The site on 7-carboxy-7-deazaguanine synthase (QueE) from Hyperthermus butylicus posed a problem of mixed chemistry. Formed largely from loops, it set leucines, valines and prolines beside arginines, histidines and exposed backbone, so a binder had to cover nonpolar surface without stranding polar groups. All structures and binding outcomes described here were predicted by computer, and none was measured.

Target sequence: MSRSARRKTSALNTVLRVVEVFASIQGEGPFTGTYSVFVRLAGCNLRCPFCDTRYAWSLEAGKPLGVEELVEEIARYEPSLVVITGGEPLLQRHPLNSLVEGLESLGLRVQLETNGILPAPARDEQLWRVYHVVSPKDVPVRVPGAKLHPSWVDYARATGRAWFKFLVANEQHVREVAEYVAKLGIPRSRVYIMPLTPEKLDMKELLELHSRIASLAVKWRLNFSPRLHLLVQLP

Starting binder, a helical minibinder of 95 residues: SDEFKKRFEEVVRKMEELIRRYEETGDEKYLEEALRLAEEAVRLARESGDPELISEALNLLAIALFLLYELTGDPSFLEEADRVLEEAMKIWEEH

This is the structural model for those sequences.
């Protein structure tokens, strides 16, 4: 009898589909400039036309890694911040909570990047205690199927651990963001506007765009996010 | 149109609740019911003829399929999730 097969029913609680792990600088949002390890999870629930990580859209792009193995790999970099990104990391929510638990047990600081379609963490999740940068895709450039889950606004208010980041190209986009965040009751202190960079800009054009969007951030009393990694030519 | 949208929103709310319960408990019955509701949302959206509702429903179905792939390891769920997301983008681009 040779049909003895072990079923891996719990693999979903302790295994993540990971596209890449690498060290760099967090170039965007409230932790800009921080020495970070990036963990890019596979799978996305959107197909954004302006996505710069399309290679992470399919879950098949990720390789299965055990959570404990991944924690050890991340720890060897001695990061000041662990950035969990992807695709959409919350598609792998159960093993993601296990990863966060492991990272927090080592005292590592964690930030999640999400498109905000899936709900914010519940109080009893490990994800409740980490930082979140939420990038809604329904404004200013609307992506089909994108809708910010309202729990993210409640979470941000309850915890102070969420910020909202929007790609903008011009003042009309900034106006749309300002109207959107006002309607949802998101305080300006939690809002970042960031340059929507076309695929191929030379450095002069990139700096000019940064200057224009930074000036708009001041004018509209919003926070400005660079794309610092592009300016300093890091991954 | 408004009646379809109201009914669609109720199905979506219930689906999201079931996914949350699945994530809290690990009980696969919640995910199986969430899949059924996602399929119902697609049917309602197609009956409405509203391309925005159709693309939204297809993205919801993709979420359920990704979770089923995560649970079962069966690559057919992943393949179907990719197909429905491609359909959602095509519908959006045409309208």
């Amino acid at each position: 009898m040779s049909r003895s097969a072990r079923r891996k029913t719990s693999a979903l609680n302790t295994v993540l589909r990971v596209v890449e792990v690498f060290a760099s600088i967090q170039g965007e949002g409230p932790f800009t400039g921080t020495y970070s390890v990036f963990v890019r999870l596979a799978g996305c629930n959107l197909r954004c036309p302006f996505c710069d990580t399309r290679y992470a859209w399919s879950l098949e792009a990720g390789k299965p890694l055990g959570v404990e193995e991944l924690v050890e790999e991340i720890a060897r970099y001695e990061p000041s911040l662990v950035v969990i990104t992807g695709g959409e990391p919350l598609l792998q929510r159960h093993p993601l909570n296990s990863l966060v638990e492991g990272l927090e047990s080592l005292g590592l600081r964690v930030q999640l990047e999400t498109n905000g379609i899936l709900p914010a963490p519940a109080r009893d999740e490990q994800l409740w205690r980490v930082y979140h940068v939420v990038s809604p895709k329904d404004v200013p450039v609307r992506v089909p199927g994108a809708k910010l889950h309202p729990s993210w606004v409640d979470y941000a208010r309850a915890t102070g651990r969420a910020w909202f980041k929007f790609l903008v190209a011009n003042e009309q986009h900034v106006r749309e963001v300002a109207e959107y965040v006002a309607k949802l009751g998101i305080p300006r202190s939690r809002v970042y506007i960031m340059p929507l960079t076309p695929e191929k800009l030379d450095m002069k054009e990139l700096l000019e765009l940064h200057s224009r969007i930074a000036s708009l951030a001041v004018k509209w009393r919003l926070n400005f996010s660079p794309r610092l990694h592009l300016l300093v030519q890091l991954p | 149109s408004d009646e379809f949208k109201k009914r669609f929103e109720e199905v979506v709310r219930k689906m999201e609740e079931l996914i949350r319960r699945y994530e809290e408990t690990g009980d696969e019955k919640y995910l199986e019911e969430a899949l059924r509701l996602a399929e119902e949302a697609v049917r309602l959206a197609r009956e409405s003829g509203d391309p925005e509702l159709i693309s939204e429903a297809l993205n919801l179905l993709a979420i359920a399929l990704f979770l089923l792939y995560e649970l079962t390891g069966d690559p057919s769920f992943l393949e179907e999730a990719d197909r429905v997301l491609e359909e959602a983008m095509k519908i959006w681009e045409e309208h």

Each design was compared with the reference, the best binder up to that point. The first carried Glu24Arg/Phe77Tyr, in helices 1 and 4 of the starting binder, which could not be placed reliably on the target and so had no assignable contacts. The two ranked equally poorly. Reversing a charge and adding a hydroxyl left the placement uncertain, and neither mutation was kept.

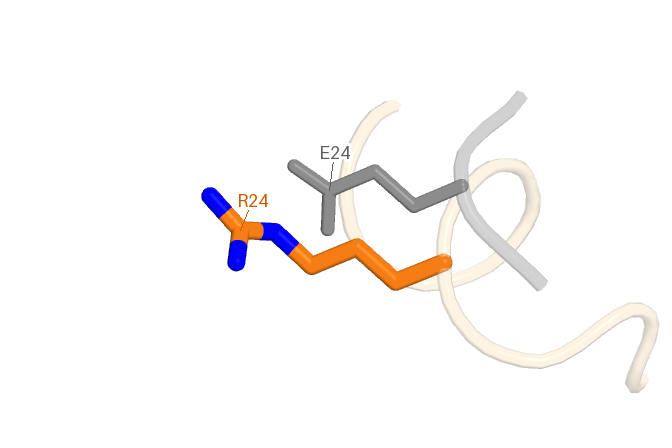
Glu24Arg, with the old side chain gray and the new one orange; target residues, blue in close-ups, were too distant to draw. Here and below, any dashes link polar atoms that lie close in one sampled model; the text counts only contacts that most of the models share.

Glu16Leu/Leu68Trp altered helices 1 and 3, again at positions without defined contacts. This design was a far better predicted binder and became the reference. It took up a defined position, yet neither new side chain touched the target consistently. The pair may have acted through the binder's own helix packing, but direct contacts did not explain the gain.

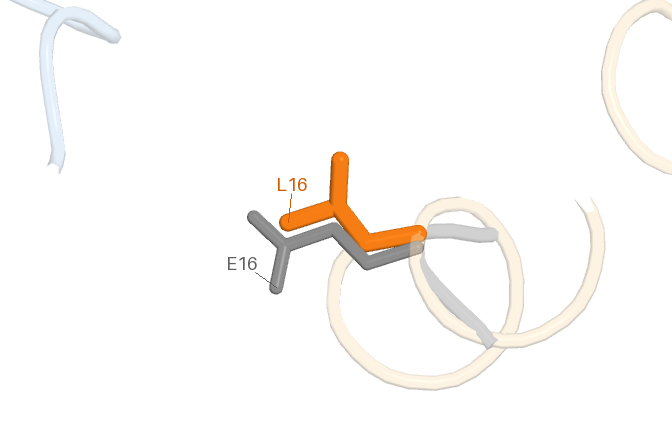
Glu16Leu, with the earlier binder superimposed on the new pose and no target residue near enough to draw.

Ala88Thr/Met89Trp changed neighbors in helix 4, where Ala88 had no stable partner and Met89 lay against target Arg47 and Trp57. The pair was computed to be unfavorable. Thr88 grazed target Arg47, and Trp89 added target Pro49 and Arg54, but the binder shifted and its helix 3 lost contacts with target Asn45, Leu46 and Leu59. Those losses may have outweighed the local gains.

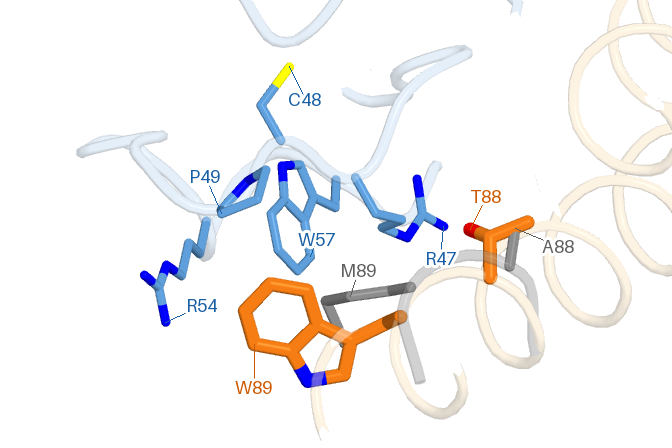
Ala88Thr/Met89Trp beside target Arg47, Pro49, Arg54 and Trp57.

Ile63Tyr replaced a helix 3 residue that rested on target Asn45. The design ranked lower. The tyrosine reached target Leu91 and Leu118 instead, and the binder moved, its Glu56 leaving target Pro144 and Gly145 and its Asn59 leaving target Leu46. The ring was probably too large for the space that isoleucine had filled.

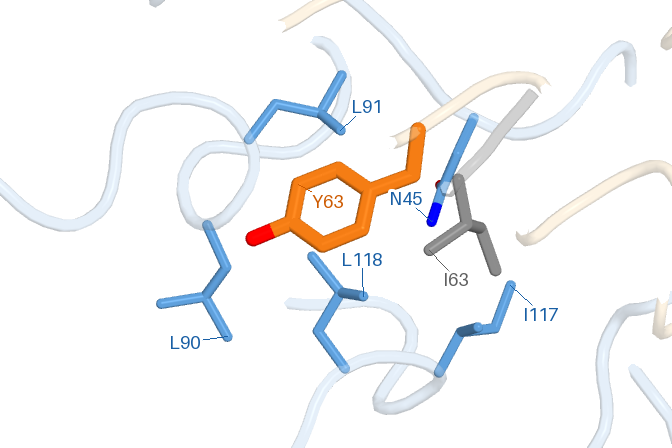
Ile63Tyr with target Asn45, Leu91 and Leu118.

Glu23Tyr/Glu70Leu removed two carboxylates. Glu23, in helix 1, had only brushed target Arg93 and Pro119, while Glu70, in helix 3, had touched target His94 and hydrogen-bonded to its backbone. The design was predicted to bind far better, and both mutations entered the reference. Tyr23 lay against target Arg93 and Leu118, hydrogen-bonded to the backbone of target Leu90, and made a backbone hydrogen bond with target His94. Leu70 met target Leu59. The ring and the leucine plausibly covered nonpolar surface better than glutamates could, although this design did not separate their contributions.

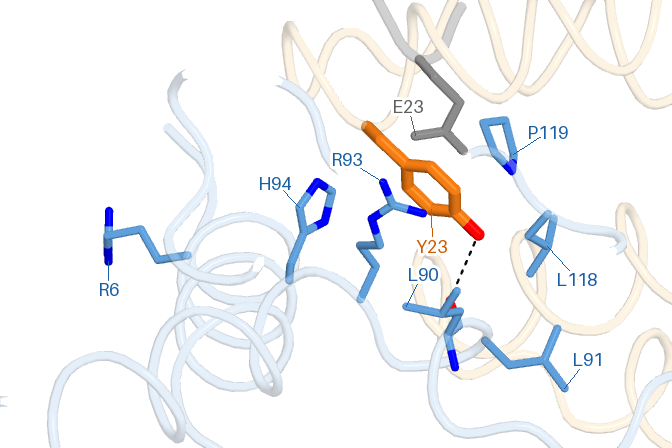
Glu23Tyr among target Leu90, Arg93, His94, Leu118 and Pro119.

Tyr23Glu/Phe77Tyr withdrew the ring from target Leu90, Arg93 and Leu118 and altered a helix 4 residue with no regular partner. It was probably a poorer predicted binder. Glu23 formed a salt bridge with target Arg93 but reached neither leucine, and Tyr77 stayed out of the interface. The charge pair may not have repaid the lost packing and hydrogen bond.

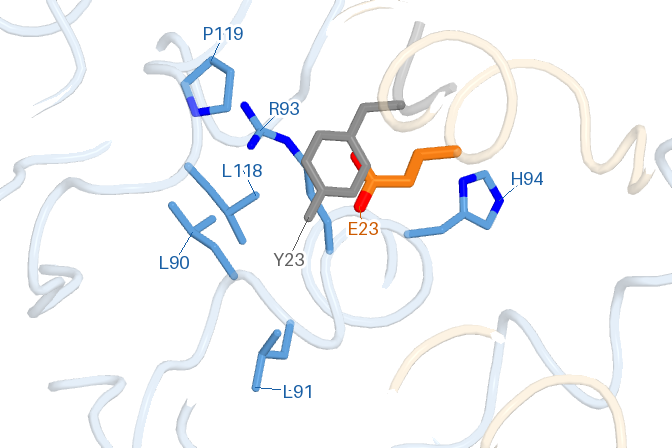
Tyr23Glu with target Leu90, Arg93, His94 and Leu118.

Met89Trp was then made alone, replacing a methionine that leaned on target Arg47. The mutation was computed to be unfavorable, though with some doubt. The indole touched the same arginine and found no further partner. Elsewhere, binder Glu24 picked up target Ser2, while binder Tyr23 lost its backbone hydrogen bond with target His94. The extra bulk apparently offered little in this setting.

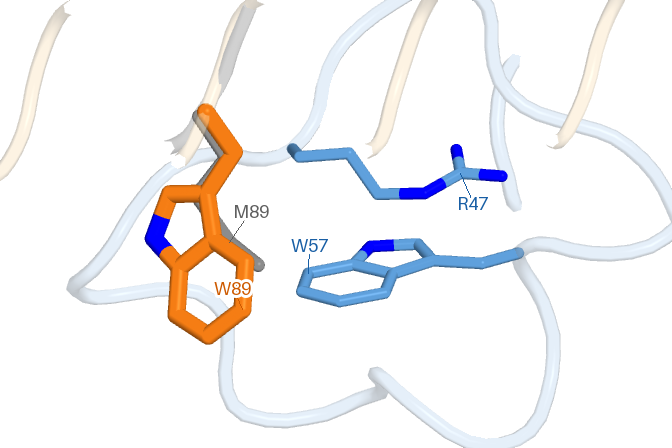
Met89Trp near target Arg47 and Trp57.

Ser55Phe/Asn59Ile made two polar residues of helix 3 hydrophobic. Ser55 had touched target Pro144, and Asn59 had hydrogen-bonded to that proline's backbone while resting on target Leu46. The pair was expected to reduce affinity. Phe55 covered target Val143 and Pro144, and Ile59 met target Asn45 and Leu46, but the hydrogen bond was gone. Leaving a backbone group without its partner was a plausible cost, although crowding by the phenyl ring could also have contributed.

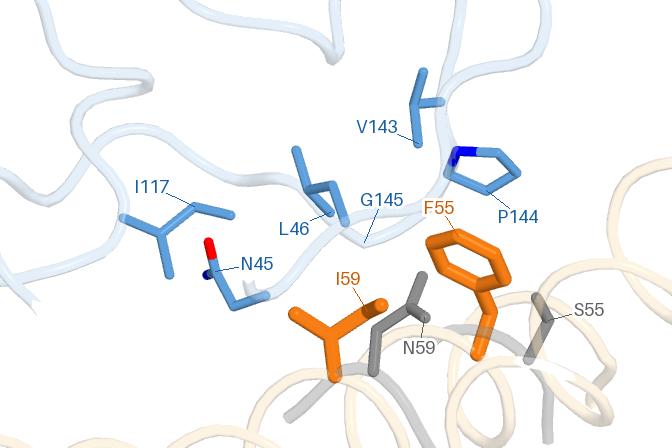
Ser55Phe/Asn59Ile with target Asn45, Leu46, Val143 and Pro144.

Leu85Met/Met89Trp changed two helix 4 residues that shared target Arg47, with Leu85 also touching target Asn45. The design ranked far lower. Met85 added target Leu46 and Trp89 added target Pro49, but binder Asn59 lost Leu46, helix 1 lost contacts with target His94 and His149, and binder Asp82 approached the like-charged target Glu60. Reshaping both side chains around one arginine may have disturbed the fit across the interface.

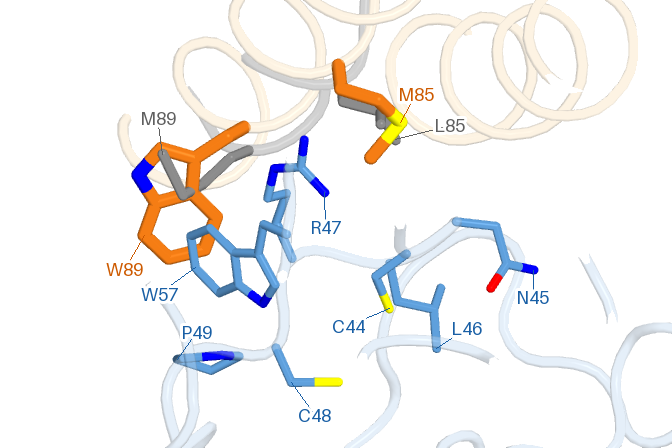
Leu85Met/Met89Trp alongside target Asn45, Leu46, Arg47 and Pro49.

In Phe66Leu/Met89Trp, the outgoing helix 3 phenylalanine had contacted target Cys44, Leu59 and Leu91, and the methionine target Arg47. This design was predicted to bind slightly better, and both mutations were carried forward. Leu66 retained the two target leucines, whereas Trp89 only skimmed target Arg47 and Pro49. Because Met89Trp alone had probably ranked lower, the gain seemed to come from the smaller residue at position 66 or from the combination.

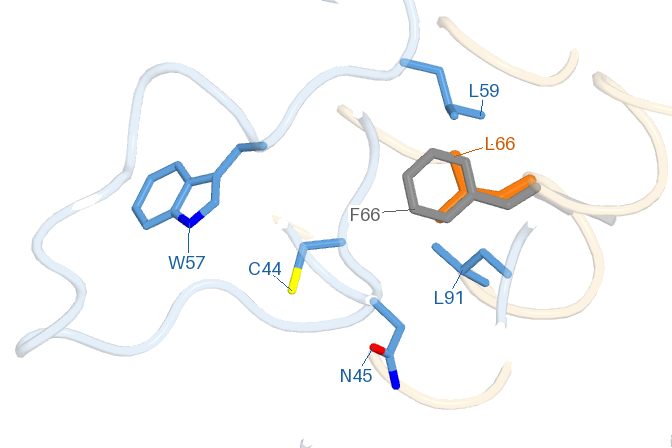
Phe66Leu with target Cys44, Leu59 and Leu91.

Leu16Thr shortened a helix 1 side chain that by now rested against target His149. The result was a poorer predicted binder. Thr16 scarcely reached the histidine, and helix 3 lost packing contacts with target Arg17, Leu46 and Pro144. Leucine's longer nonpolar reach and greater helix propensity were both possible explanations.

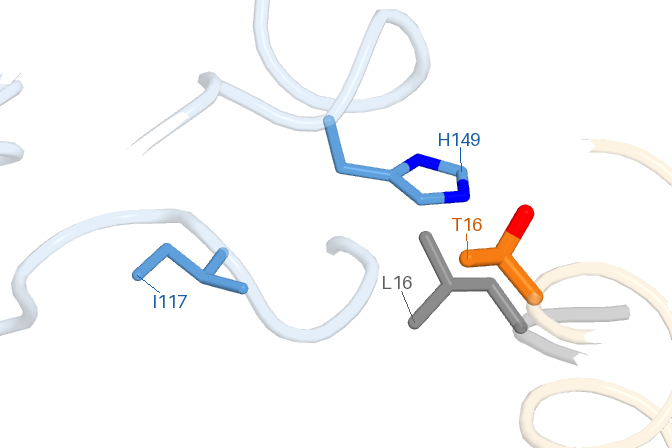
Leu16Thr near target Ile117 and His149.

Glu56Gln neutralized a helix 3 residue lying across target Pro144 and Gly145. The mutation was expected to reduce affinity. Gln56 kept only the glycine, binder Asn59 slipped off target Leu46, and binder Tyr69 traded target Arg17 for a hydrogen bond to target Glu60. Since Glu56 had formed no salt bridge in the reference, the cost may have lain in these small rearrangements.

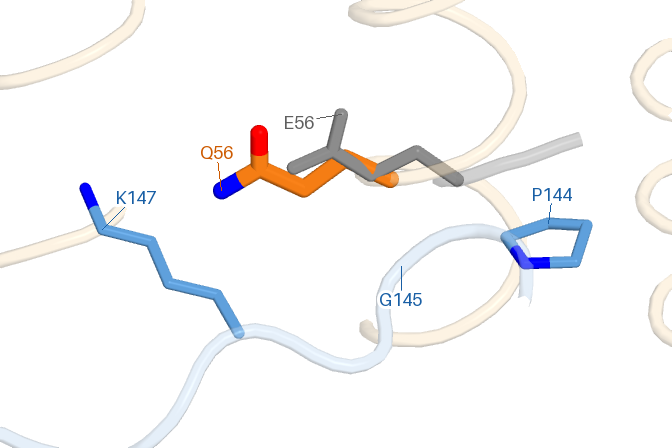
Glu56Gln beside target Pro144, Gly145 and Lys147.

Tyr23Glu/Glu56Gln replaced both the tyrosine at target Leu90, Arg93, His94 and Leu118 and the glutamate at target Pro144 and Gly145. Predicted binding was essentially unchanged, and the reference stood. The binder settled differently, with its Glu23 in a salt bridge to target Arg93, its Gln56 on target Lys147, and new backbone hydrogen bonds to target Arg7 and Lys8. This alternative arrangement may have offset the lost contacts.

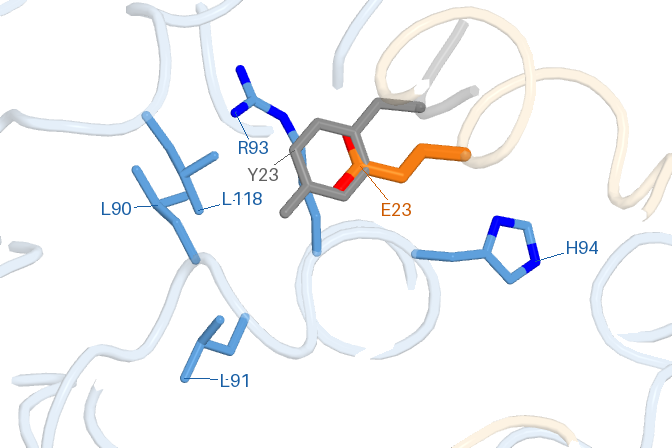
Tyr23Glu among target Leu90, Leu91, Arg93, His94 and Leu118.

Tyr23Glu was also made by itself, removing the same ring from target Leu90, Arg93 and Leu118. The design was predicted to bind worse. Glu23 again paired with target Arg93 but missed both leucines, and binder Arg20 and Tyr22 lost their packing against target Pro119 and His94, respectively. This isolated a contribution from the tyrosine, probably its union of a broad ring with a hydrogen-bonding hydroxyl, although the preceding design showed that the advantage depended on context.

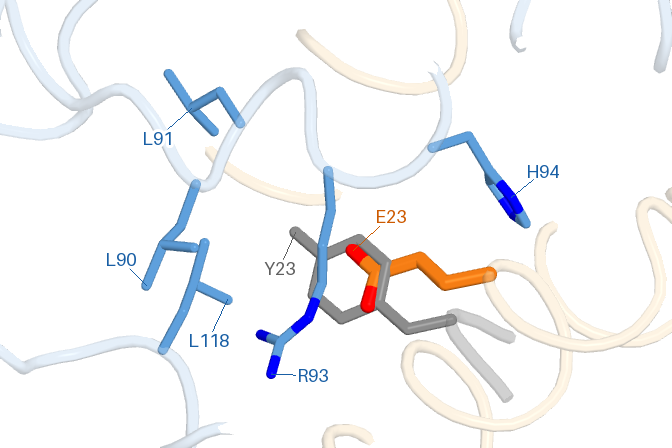
Tyr23Glu facing target Leu90, Arg93, His94 and Leu118.

The best design overall was therefore Glu16Leu/Glu23Tyr/Phe66Leu/Leu68Trp/Glu70Leu/Met89Trp, which ranked far higher than the starting binder and had a confidently predicted interface.

Final sequence: SDEFKKRFEEVVRKMLELIRRYYETGDEKYLEEALRLAEEAVRLARESGDPELISEALNLLAIALLLWYLLTGDPSFLEEADRVLEEAWKIWEEH

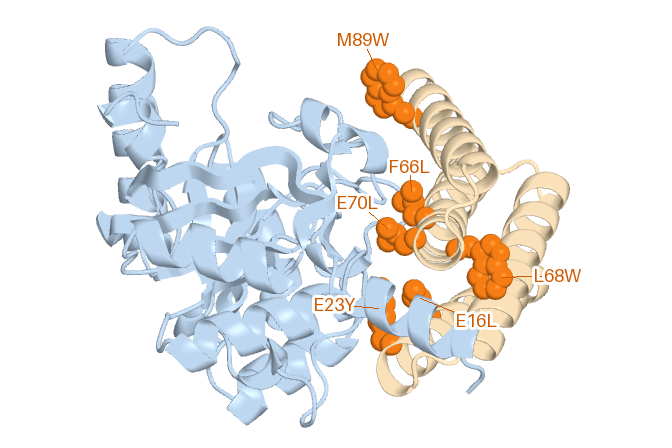
The final complex, with the target pale blue, the binder pale orange and the side chains that differ from the start as orange spheres.

The predictions favored a binder that matched nonpolar patches closely while satisfying nearby backbone. On helix 1, this meant leucine at position 16 against target His149 and tyrosine at 23 between target Leu90, Arg93 and Leu118. On helix 3, it meant aliphatic side chains, with Ile63 on target Asn45 and leucines at 66, 67 and 70 over target Leu59 and Leu91. Polar binder residues Ser55, Glu56 and Asn59 were preferred along the target's Pro144 loop, and binder Leu85 was retained against target Asn45 and Arg47. The modelled interface also included binder Tyr69 on target Arg17, binder Asp82 in a salt bridge with target Arg47, and binder Trp92 across target Pro49 and Val141 to Pro144, though none of these was varied. Neither introduced tryptophan, at 68 or 89, was shown to help on its own.

The predictions disfavored tyrosine at binder position 63, threonine at 16, lone Tyr23Glu or Glu56Gln mutations, hydrophobic replacement of 55 and 59 together, and especially Met85 combined with Trp89. Lower-ranked designs often gained contacts at the mutated residue while losing established ones elsewhere, so the favored side chains were generally those that fitted without unsettling the rest of the interface.